# Editing a minibinder against a Micrococcales GDSL-like lipase/acylhydrolase family protein

Target sequence: MRIAETVGAPRVVLSSIPPLDDAPELATELNSYLEDLAGEQGWEWVDAAAGLRDGERFAPGMASDGVHPTQEGARVIGEAVREAVSG

Starting binder: LRWYRLDANGDITEIPEADPAAPPEPGSIRFAVDPDGKVLVIIPDANAFTGSGDPDPESLRRLARFASRDPEATRRIVRRYIERGLDRIARALQ

This is the structural model for those sequences.
Amino acid sequence: MRIAETVGAPRVVLSSIPPLDDAPELATELNSYLEDLAGEQGWEWVDAAAGLRDGERFAPGMASDGVHPTQEGARVIGEAVREAVSG
Amino acid sequence: LRWYRLDANGDITEIPEADPAAPPEPGSIRFAVDPDGKVLVIIPDANAFTGSGDPDPESLRRLARFASRDPEATRRIVRRYIERGLDRIARALQ
Repeated sequence: MRIAETVGAPRVVLSSIPPLDDAPELATELNSYLEDLAGEQGWEWVDAAAGLRDGERFAPGMASDGVHPTQEGARVIGEAVREAVSG
Repeated sequence: LRWYRLDANGDITEIPEADPAAPPEPGSIRFAVDPDGKVLVIIPDANAFTGSGDPDPESLRRLARFASRDPEATRRIVRRYIERGLDRIARALQ
């Protein structure tokens, strides 16, 4: 059963979530399941959060509260998504 | 690409690219669509997994412990979240 057929979009891209500084291993585990889901569904996977990380936590300047990206972090995410769609 | 946020009430708001200023809402999900509607990008939020809005350190640690102990249930939770998000996106885009 393919979730993409419900939406009707021919191409689905699934993005990673940003780190969680209070539970960094949780974000890592959830991203592994999201990536596995993309593989099972035949969707593309983009690790848009890759440029936000230093290890499993936010790199300096990428979040203000350990959960939400800054404007700088948002530009990193947006560029990664645009590249995945274009390329 | 045009970026959107779908909130818990089912309302869609167009947002700037990966808008960091929008506060997370429980049950919200962000997505992006190309001009021809041929590509859908799903951008999950951590709030979907906390269930309460503002994740506090103790709640996050409890979820991490649960996820470690029961990976199959955690995978089902992830799938359900994405499936619900897609269903709601599809309804909103009609």

Every structure and outcome here comes from computational prediction, with nothing measured at the bench.

## Round 1: p.Leu1Met

With p.Leu1Met applied, binding is predicted to be enhanced. The binder's first residue sits in a loop, where leucine touches target Arg82 and Val85. Methionine, also hydrophobic but more flexible, keeps only Val85, so the contacts don't explain the gain. This variant becomes the parent sequence.

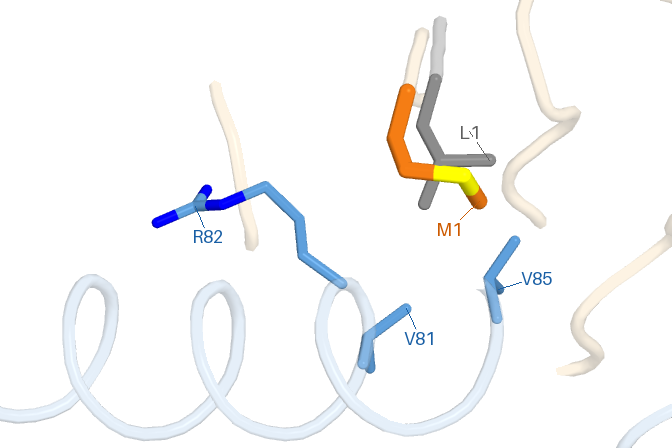
Close-up of p.Leu1Met with target Val81, Arg82 and Val85, showing the old side chain in gray, the new in orange and target residues in blue. Dashes in these pictures mark polar contacts in a single prediction; the text goes by what most predictions agree on, which may be fewer bonds.

## Round 2: p.Val39Thr/p.Ile82Val

For p.Val39Thr/p.Ile82Val, we'd expect binding on par with the parent sequence's. On binder strand 4, threonine resembles valine in shape and still meets target Arg11 and Val85. In binder helix 4, the shorter Val82 keeps target Leu37 and Trp43 but loses Leu34. Neither edit is kept.

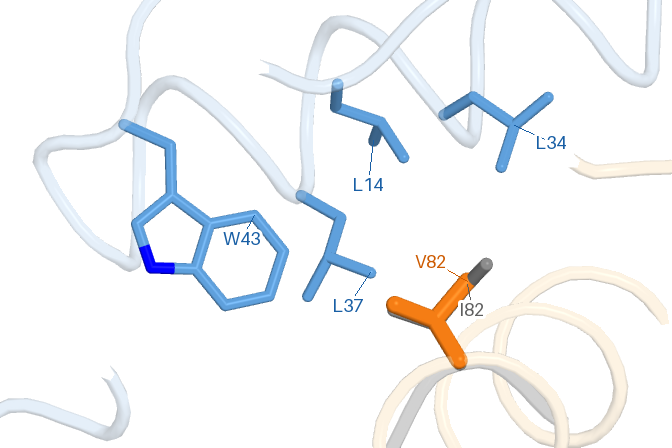
Close-up of p.Ile82Val with target Leu14, Leu34, Leu37 and Trp43.

## Round 3: p.Ala22Leu/p.Lys38Arg/p.Val39Thr

The p.Ala22Leu/p.Lys38Arg/p.Val39Thr change is predicted to be neutral for binding. Binder loop position 22 has no lasting contact either way, and Thr39 retains valine's partners. Arg38 loses touch with target Pro10 but preserves the hydrogen bond to target Arg11, which runs between backbones and needs no particular side chain. The parent sequence stands.

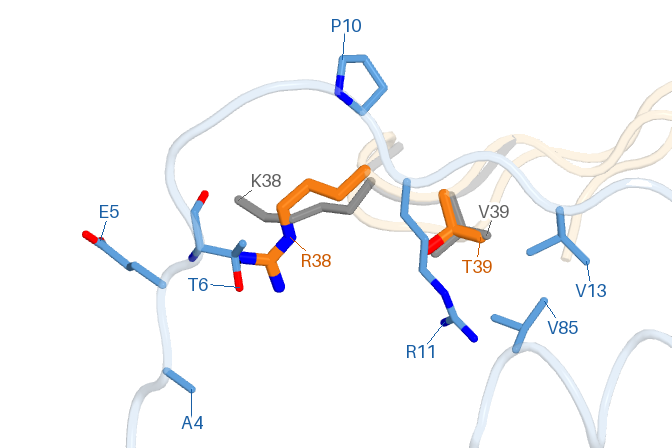
Close-up of p.Val39Thr and p.Lys38Arg with target residues including Pro10, Arg11, Val13 and Val85.

## Round 4: p.Ile82Tyr

Our model suggests that p.Ile82Tyr greatly hinders recognition of the target. Isoleucine nestles against target Leu34, Leu37 and Trp43, while tyrosine loses Trp43. Farther away, binder helix 1 lets go of target Ala74, Ile77 and Gly78. This hydrophobic patch accepted the smaller valine, so the bulky, hydroxyl-tipped ring probably fits poorly and shifts the binder. The edit is dropped.

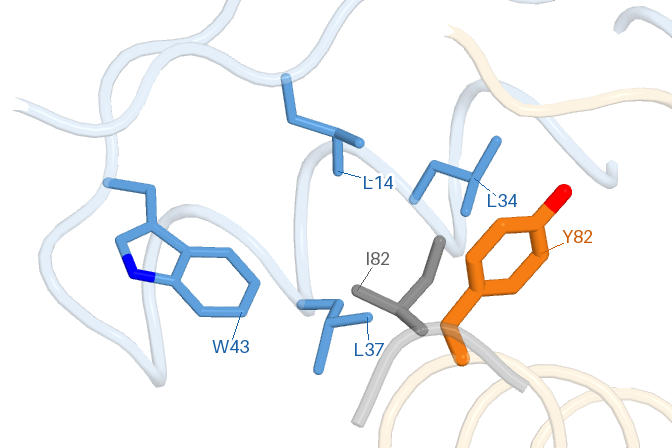
Close-up of p.Ile82Tyr with target Leu14, Leu34, Leu37 and Trp43.

## Round 5: p.Ala46Phe/p.Ala67Tyr

Set against the parent sequence, p.Ala46Phe/p.Ala67Tyr is a much weaker predicted binder. In binder helix 2, Phe46 adds target Val67 to alanine's contact with Leu20. In helix 3, Ala67 only grazes target Leu26 and Glu29, whereas tyrosine leans on Leu26 and Leu30.

Meanwhile, binder Met1 and Ala18 lose their contacts. One or both rings may buy local packing at the expense of overall fit, and both are discarded.

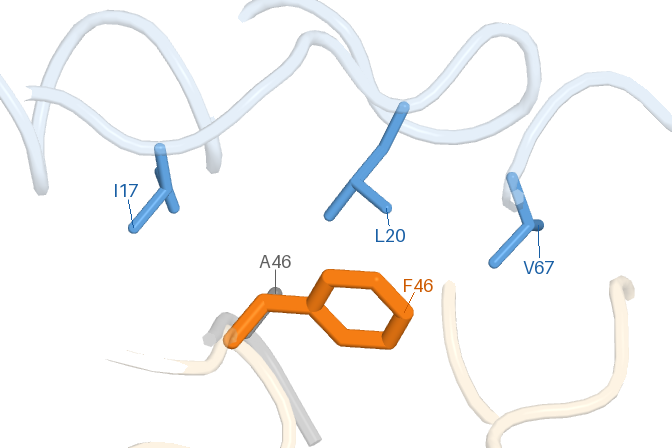
Close-up of p.Ala46Phe with target Ile17, Leu20 and Val67.

## Round 6: p.Tyr4Phe/p.Pro20Phe/p.Glu83Leu

With p.Tyr4Phe/p.Pro20Phe/p.Glu83Leu, modelled binding is enhanced. Position 4, on binder strand 1, makes no lasting contact before or after. In helix 1, Pro20 merely skims target residues 68 to 71, but phenylalanine settles onto target Ala74 and Ile77, which binder Ala18 gives up. In helix 4, the marginal Glu83 becomes a leucine resting against target Gln41 and Trp43.

Covering these largely nonpolar surfaces plausibly helps, though no edit can be credited alone. All three enter the parent sequence.

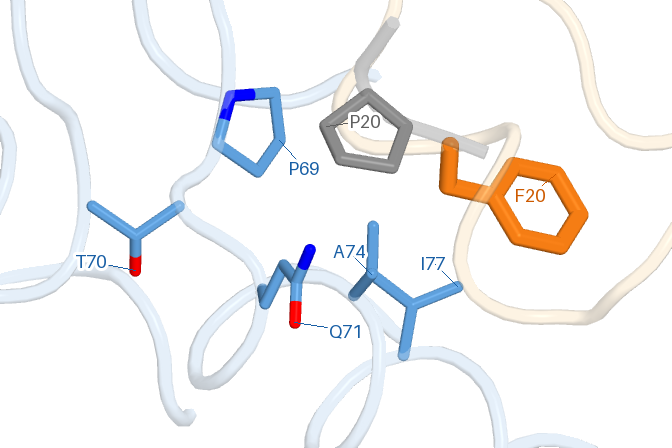
Close-up of p.Pro20Phe with target Pro69, Thr70, Gln71, Ala74 and Ile77.

## Round 7: p.Val39Thr/p.Asp45Ser

We'd expect p.Val39Thr/p.Asp45Ser to bind more weakly than the parent sequence. Thr39 again keeps target Arg11 and Val85, and binder loop residue 45 only brushes target Ile17 in either form. Elsewhere, binder Phe20 loses target Ala74. Earlier neutral results with Thr39 cast suspicion on the serine, but the local contacts offer no explanation. Neither edit stays.

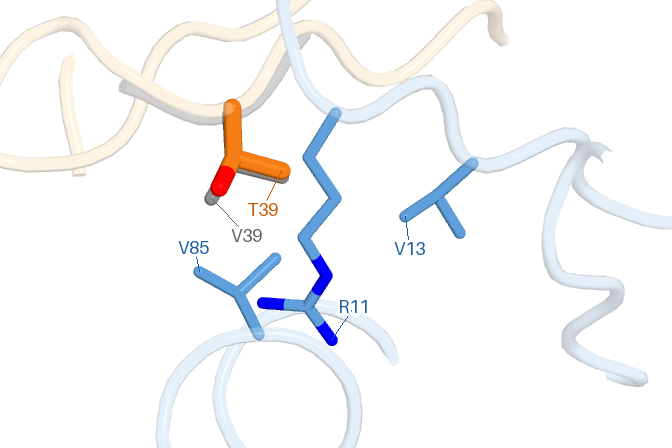
Close-up of p.Val39Thr with target Arg11, Val13 and Val85.

## Round 8: p.Ala22Leu/p.Lys38Arg/p.Pro57Arg

The p.Ala22Leu/p.Lys38Arg/p.Pro57Arg change leaves predicted binding about the same. Binder position 22 remains peripheral, and Arg38 keeps its backbone bond while touching target Pro10. In binder helix 3, Arg57 turns proline's faint contact with target Asp22 into a salt bridge. Such a pairing may gain little if water competes for both charges. The parent sequence is unchanged.

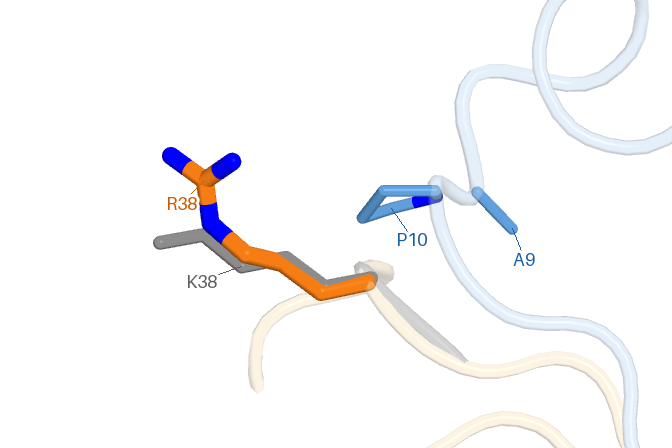
Close-up of p.Lys38Arg with target Ala9 and Pro10.

## Round 9: p.Pro57Arg/p.Thr74Val

Our model suggests that p.Pro57Arg/p.Thr74Val hinders recognition. Arg57 again pairs with target Asp22 and adds a hydrogen bond to the backbone of target Asp65. In binder helix 4, Val74 lies against target Tyr33 just as threonine does. Since Arg57 was tolerated in round 8, losing the threonine hydroxyl may be the cost, although no lost contact shows this. Both edits are set aside.

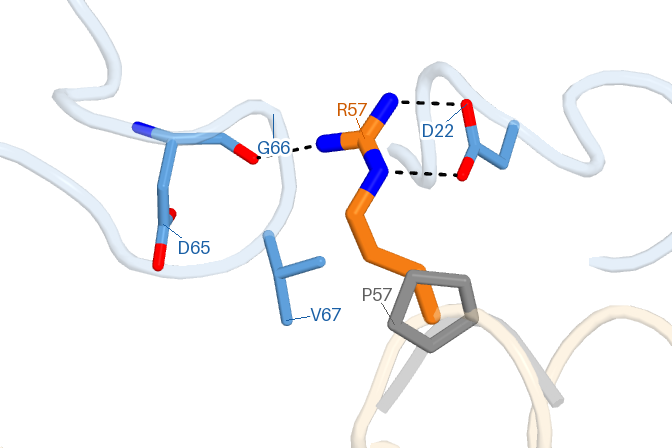
Close-up of p.Pro57Arg with target Asp22, Asp65, Gly66 and Val67.

## Round 10: p.Ala67Gln

The p.Ala67Gln variant and the parent sequence are predicted to be roughly equivalent binders. Where alanine hardly reaches the target, glutamine contacts target Leu26 and hydrogen-bonds to Glu29 and Tyr33. The uncharged amide suits these polar neighbors, but its bonds may only repay the cost of shedding water. Alanine stays.

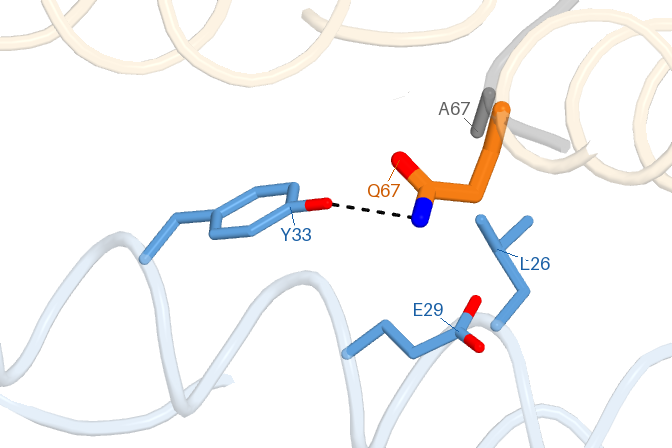
Close-up of p.Ala67Gln with target Leu26, Glu29 and Tyr33.

## Round 11: p.Ile43Val/p.Ala67Asp

With p.Ile43Val/p.Ala67Asp applied, predicted binding is sharply reduced. On binder strand 4, Val43 retains isoleucine's contact with target Ser15, though binder Pro44 loses its own. Asp67 hydrogen-bonds to target Tyr33 but brings a negative charge close to target Glu29. Given that glutamine was tolerated here, repulsion is a likely cause, although the valine could contribute. Neither is retained.

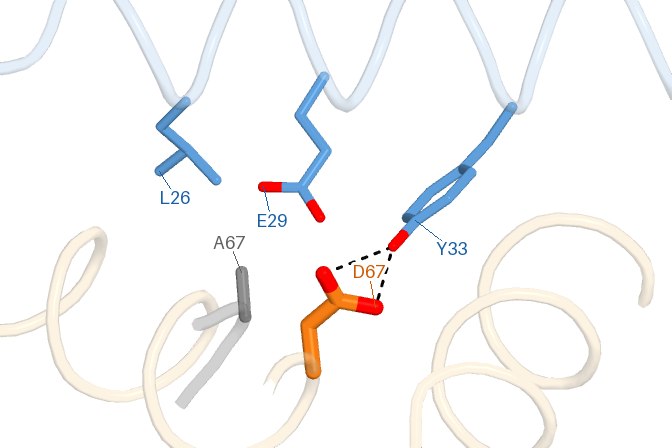
Close-up of p.Ala67Asp with target Leu26, Glu29 and Tyr33.

## Round 12: p.Trp3Phe/p.Ala22Leu/p.Lys38Arg

For p.Trp3Phe/p.Ala22Leu/p.Lys38Arg, we'd expect far weaker binding than the parent sequence's. Trp3, on binder strand 1, covers target Gly78 and Val81, while the smaller phenylalanine holds neither. Binder Met1, Glu17 and Phe20 also lose contacts along that target helix.

Leu22 stays peripheral and Arg38 keeps its backbone bond. That pair appeared in neutral variants before, so the missing tryptophan is the likeliest cause. The parent sequence stands.

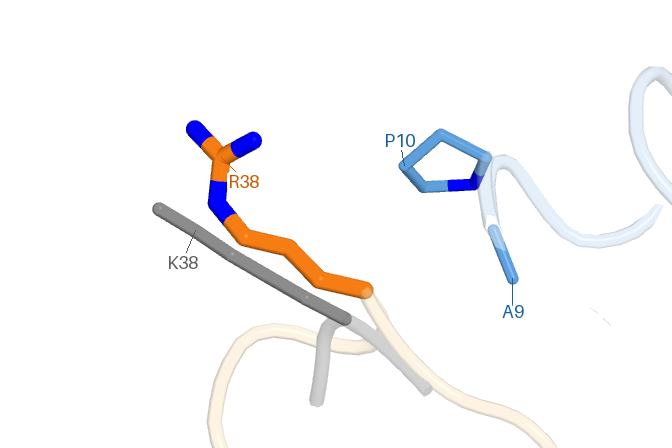
Close-up of p.Lys38Arg with target Ala9 and Pro10.

## Round 13: p.Val39Ile/p.Ala46His

The p.Val39Ile/p.Ala46His change is predicted to help binding. Ile39 offers a little more hydrophobic surface to the same partners, target Arg11 and Val85. His46 keeps target Leu20 and reaches Val67, while binder Gly53 gains a backbone hydrogen bond to target His68.

Phe46 also reached Val67 in round 5, so that contact alone guarantees nothing. Histidine's smaller, polar ring may sit more comfortably, but neither edit is tested alone. Both join the parent sequence.

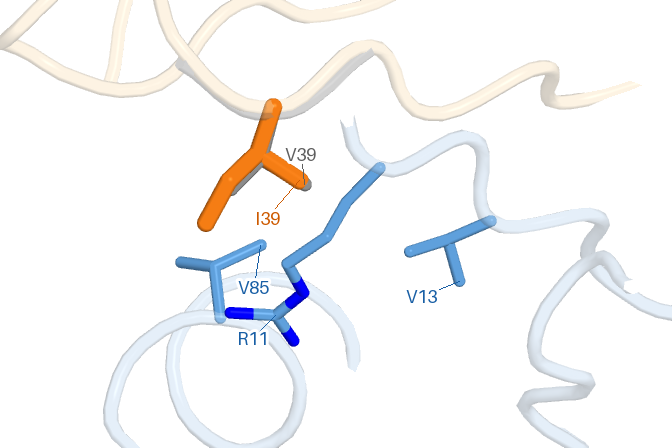
Close-up of p.Val39Ile with target Arg11, Val13 and Val85.

## Round 14: p.Asp54His

Our model suggests that p.Asp54His has little effect on recognition. Asp54, in a binder loop, rests against target His68 but lies near the like-charged target Asp65. Histidine removes that repulsion and most of the His68 contact, and the two effects may cancel. Aspartate remains.

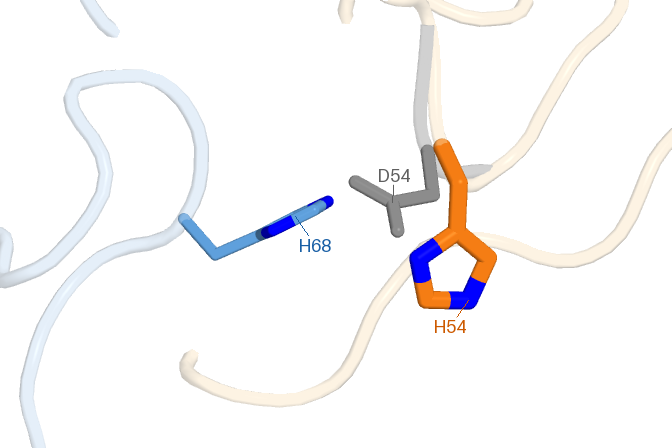
Close-up of p.Asp54His with target His68.

## Round 15: p.Val41Met/p.Pro44Val/p.Gln94Asn

Compared with the parent sequence, p.Val41Met/p.Pro44Val/p.Gln94Asn is a far weaker predicted binder. On binder strand 4, Met41 adds target Val85 to valine's contacts with Val13 and Val81. Just past that strand, Pro44 fits against target Leu14, Ser15 and Ile17, whereas valine only brushes Ile17. The binder's terminal Asn94 gains just a glancing contact with target Arg2.

Losing proline's rigid ring could loosen the interface, or methionine could crowd it, since binder Trp3 loses target Gly78. None of the edits is kept.

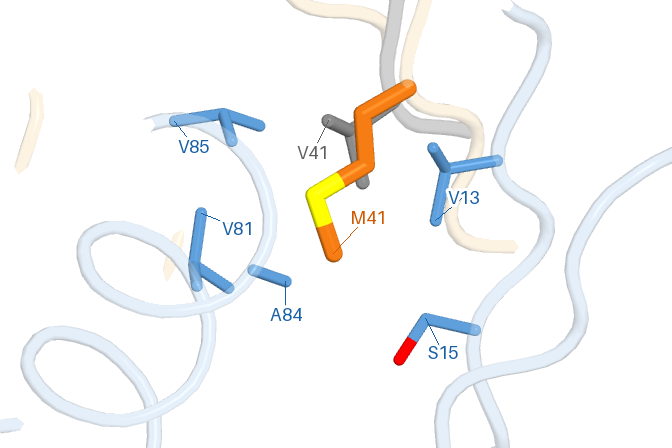
Close-up of p.Val41Met with target Val13, Ser15, Val81, Ala84 and Val85.

## Round 16: p.Pro24Phe

With p.Pro24Phe applied, modelled binding is reduced. This binder loop proline lightly touches target His68, and phenylalanine finds no stable partner. Binder Phe20 also loses target Ala74, hinting that the proline helps hold the neighboring segment in place. The edit is dropped.

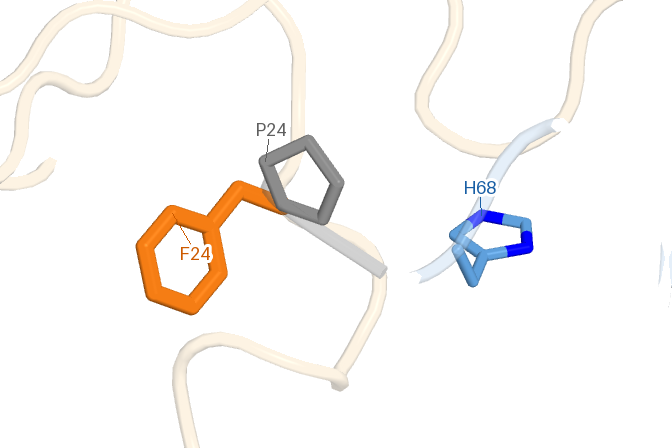
Close-up of p.Pro24Phe with target His68.

## The final design

The best design comes from round 13 and carries p.Leu1Met/p.Tyr4Phe/p.Pro20Phe/p.Val39Ile/p.Ala46His/p.Glu83Leu. It is predicted to bind far better than the starting binder, and its modelled interface is confident.

Final binder: MRWFRLDANGDITEIPEADFAAPPEPGSIRFAVDPDGKILVIIPDHNAFTGSGDPDPESLRRLARFASRDPEATRRIVRRYILRGLDRIARALQ

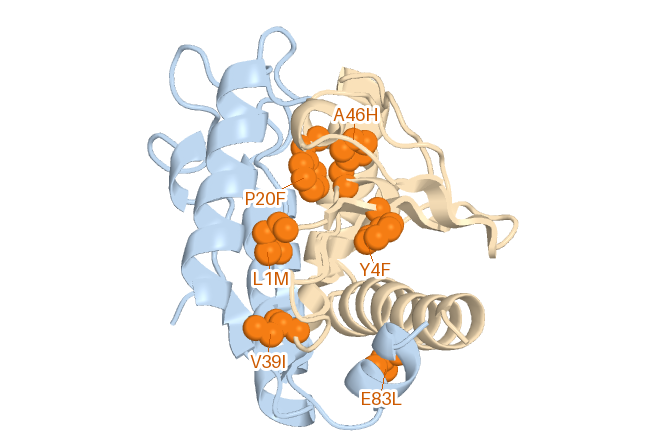
The whole final complex, with the target in pale blue, the binder in pale orange and side chains that differ from the start as orange spheres.

## What this target wants

The predictions favor a central strand pairing with fitted hydrophobic contacts on either side. Binder Leu40 and Ile42 form backbone hydrogen bonds with target Arg11, Val13 and Ser15, flanked by a branched Ile39 and a rigid Pro44.

On one side, the target helix spanning Ala74 to Val85 is best served by binder Met1 and the broad aromatics Trp3 and Phe20. On the other, target Leu34, Leu37 and Trp43 suit aliphatic side chains, supplied by binder Val78, Ile82, Leu83 and Leu86. Binder His46 covers target Leu20 and Val67, while Glu17, Arg61 and Arg79 form salt bridges with target Arg82, Asp22 and Glu40, respectively.

The predictions argue against tyrosine at binder position 82 and phenylalanine at 24. Less directly, they discourage shrinking Trp3, replacing Pro44, Asp45 or Thr74, adding large rings at both 46 and 67, and placing an acid near target Glu29. Extra polar contacts from binder positions 57 and 67 bring no predicted gain.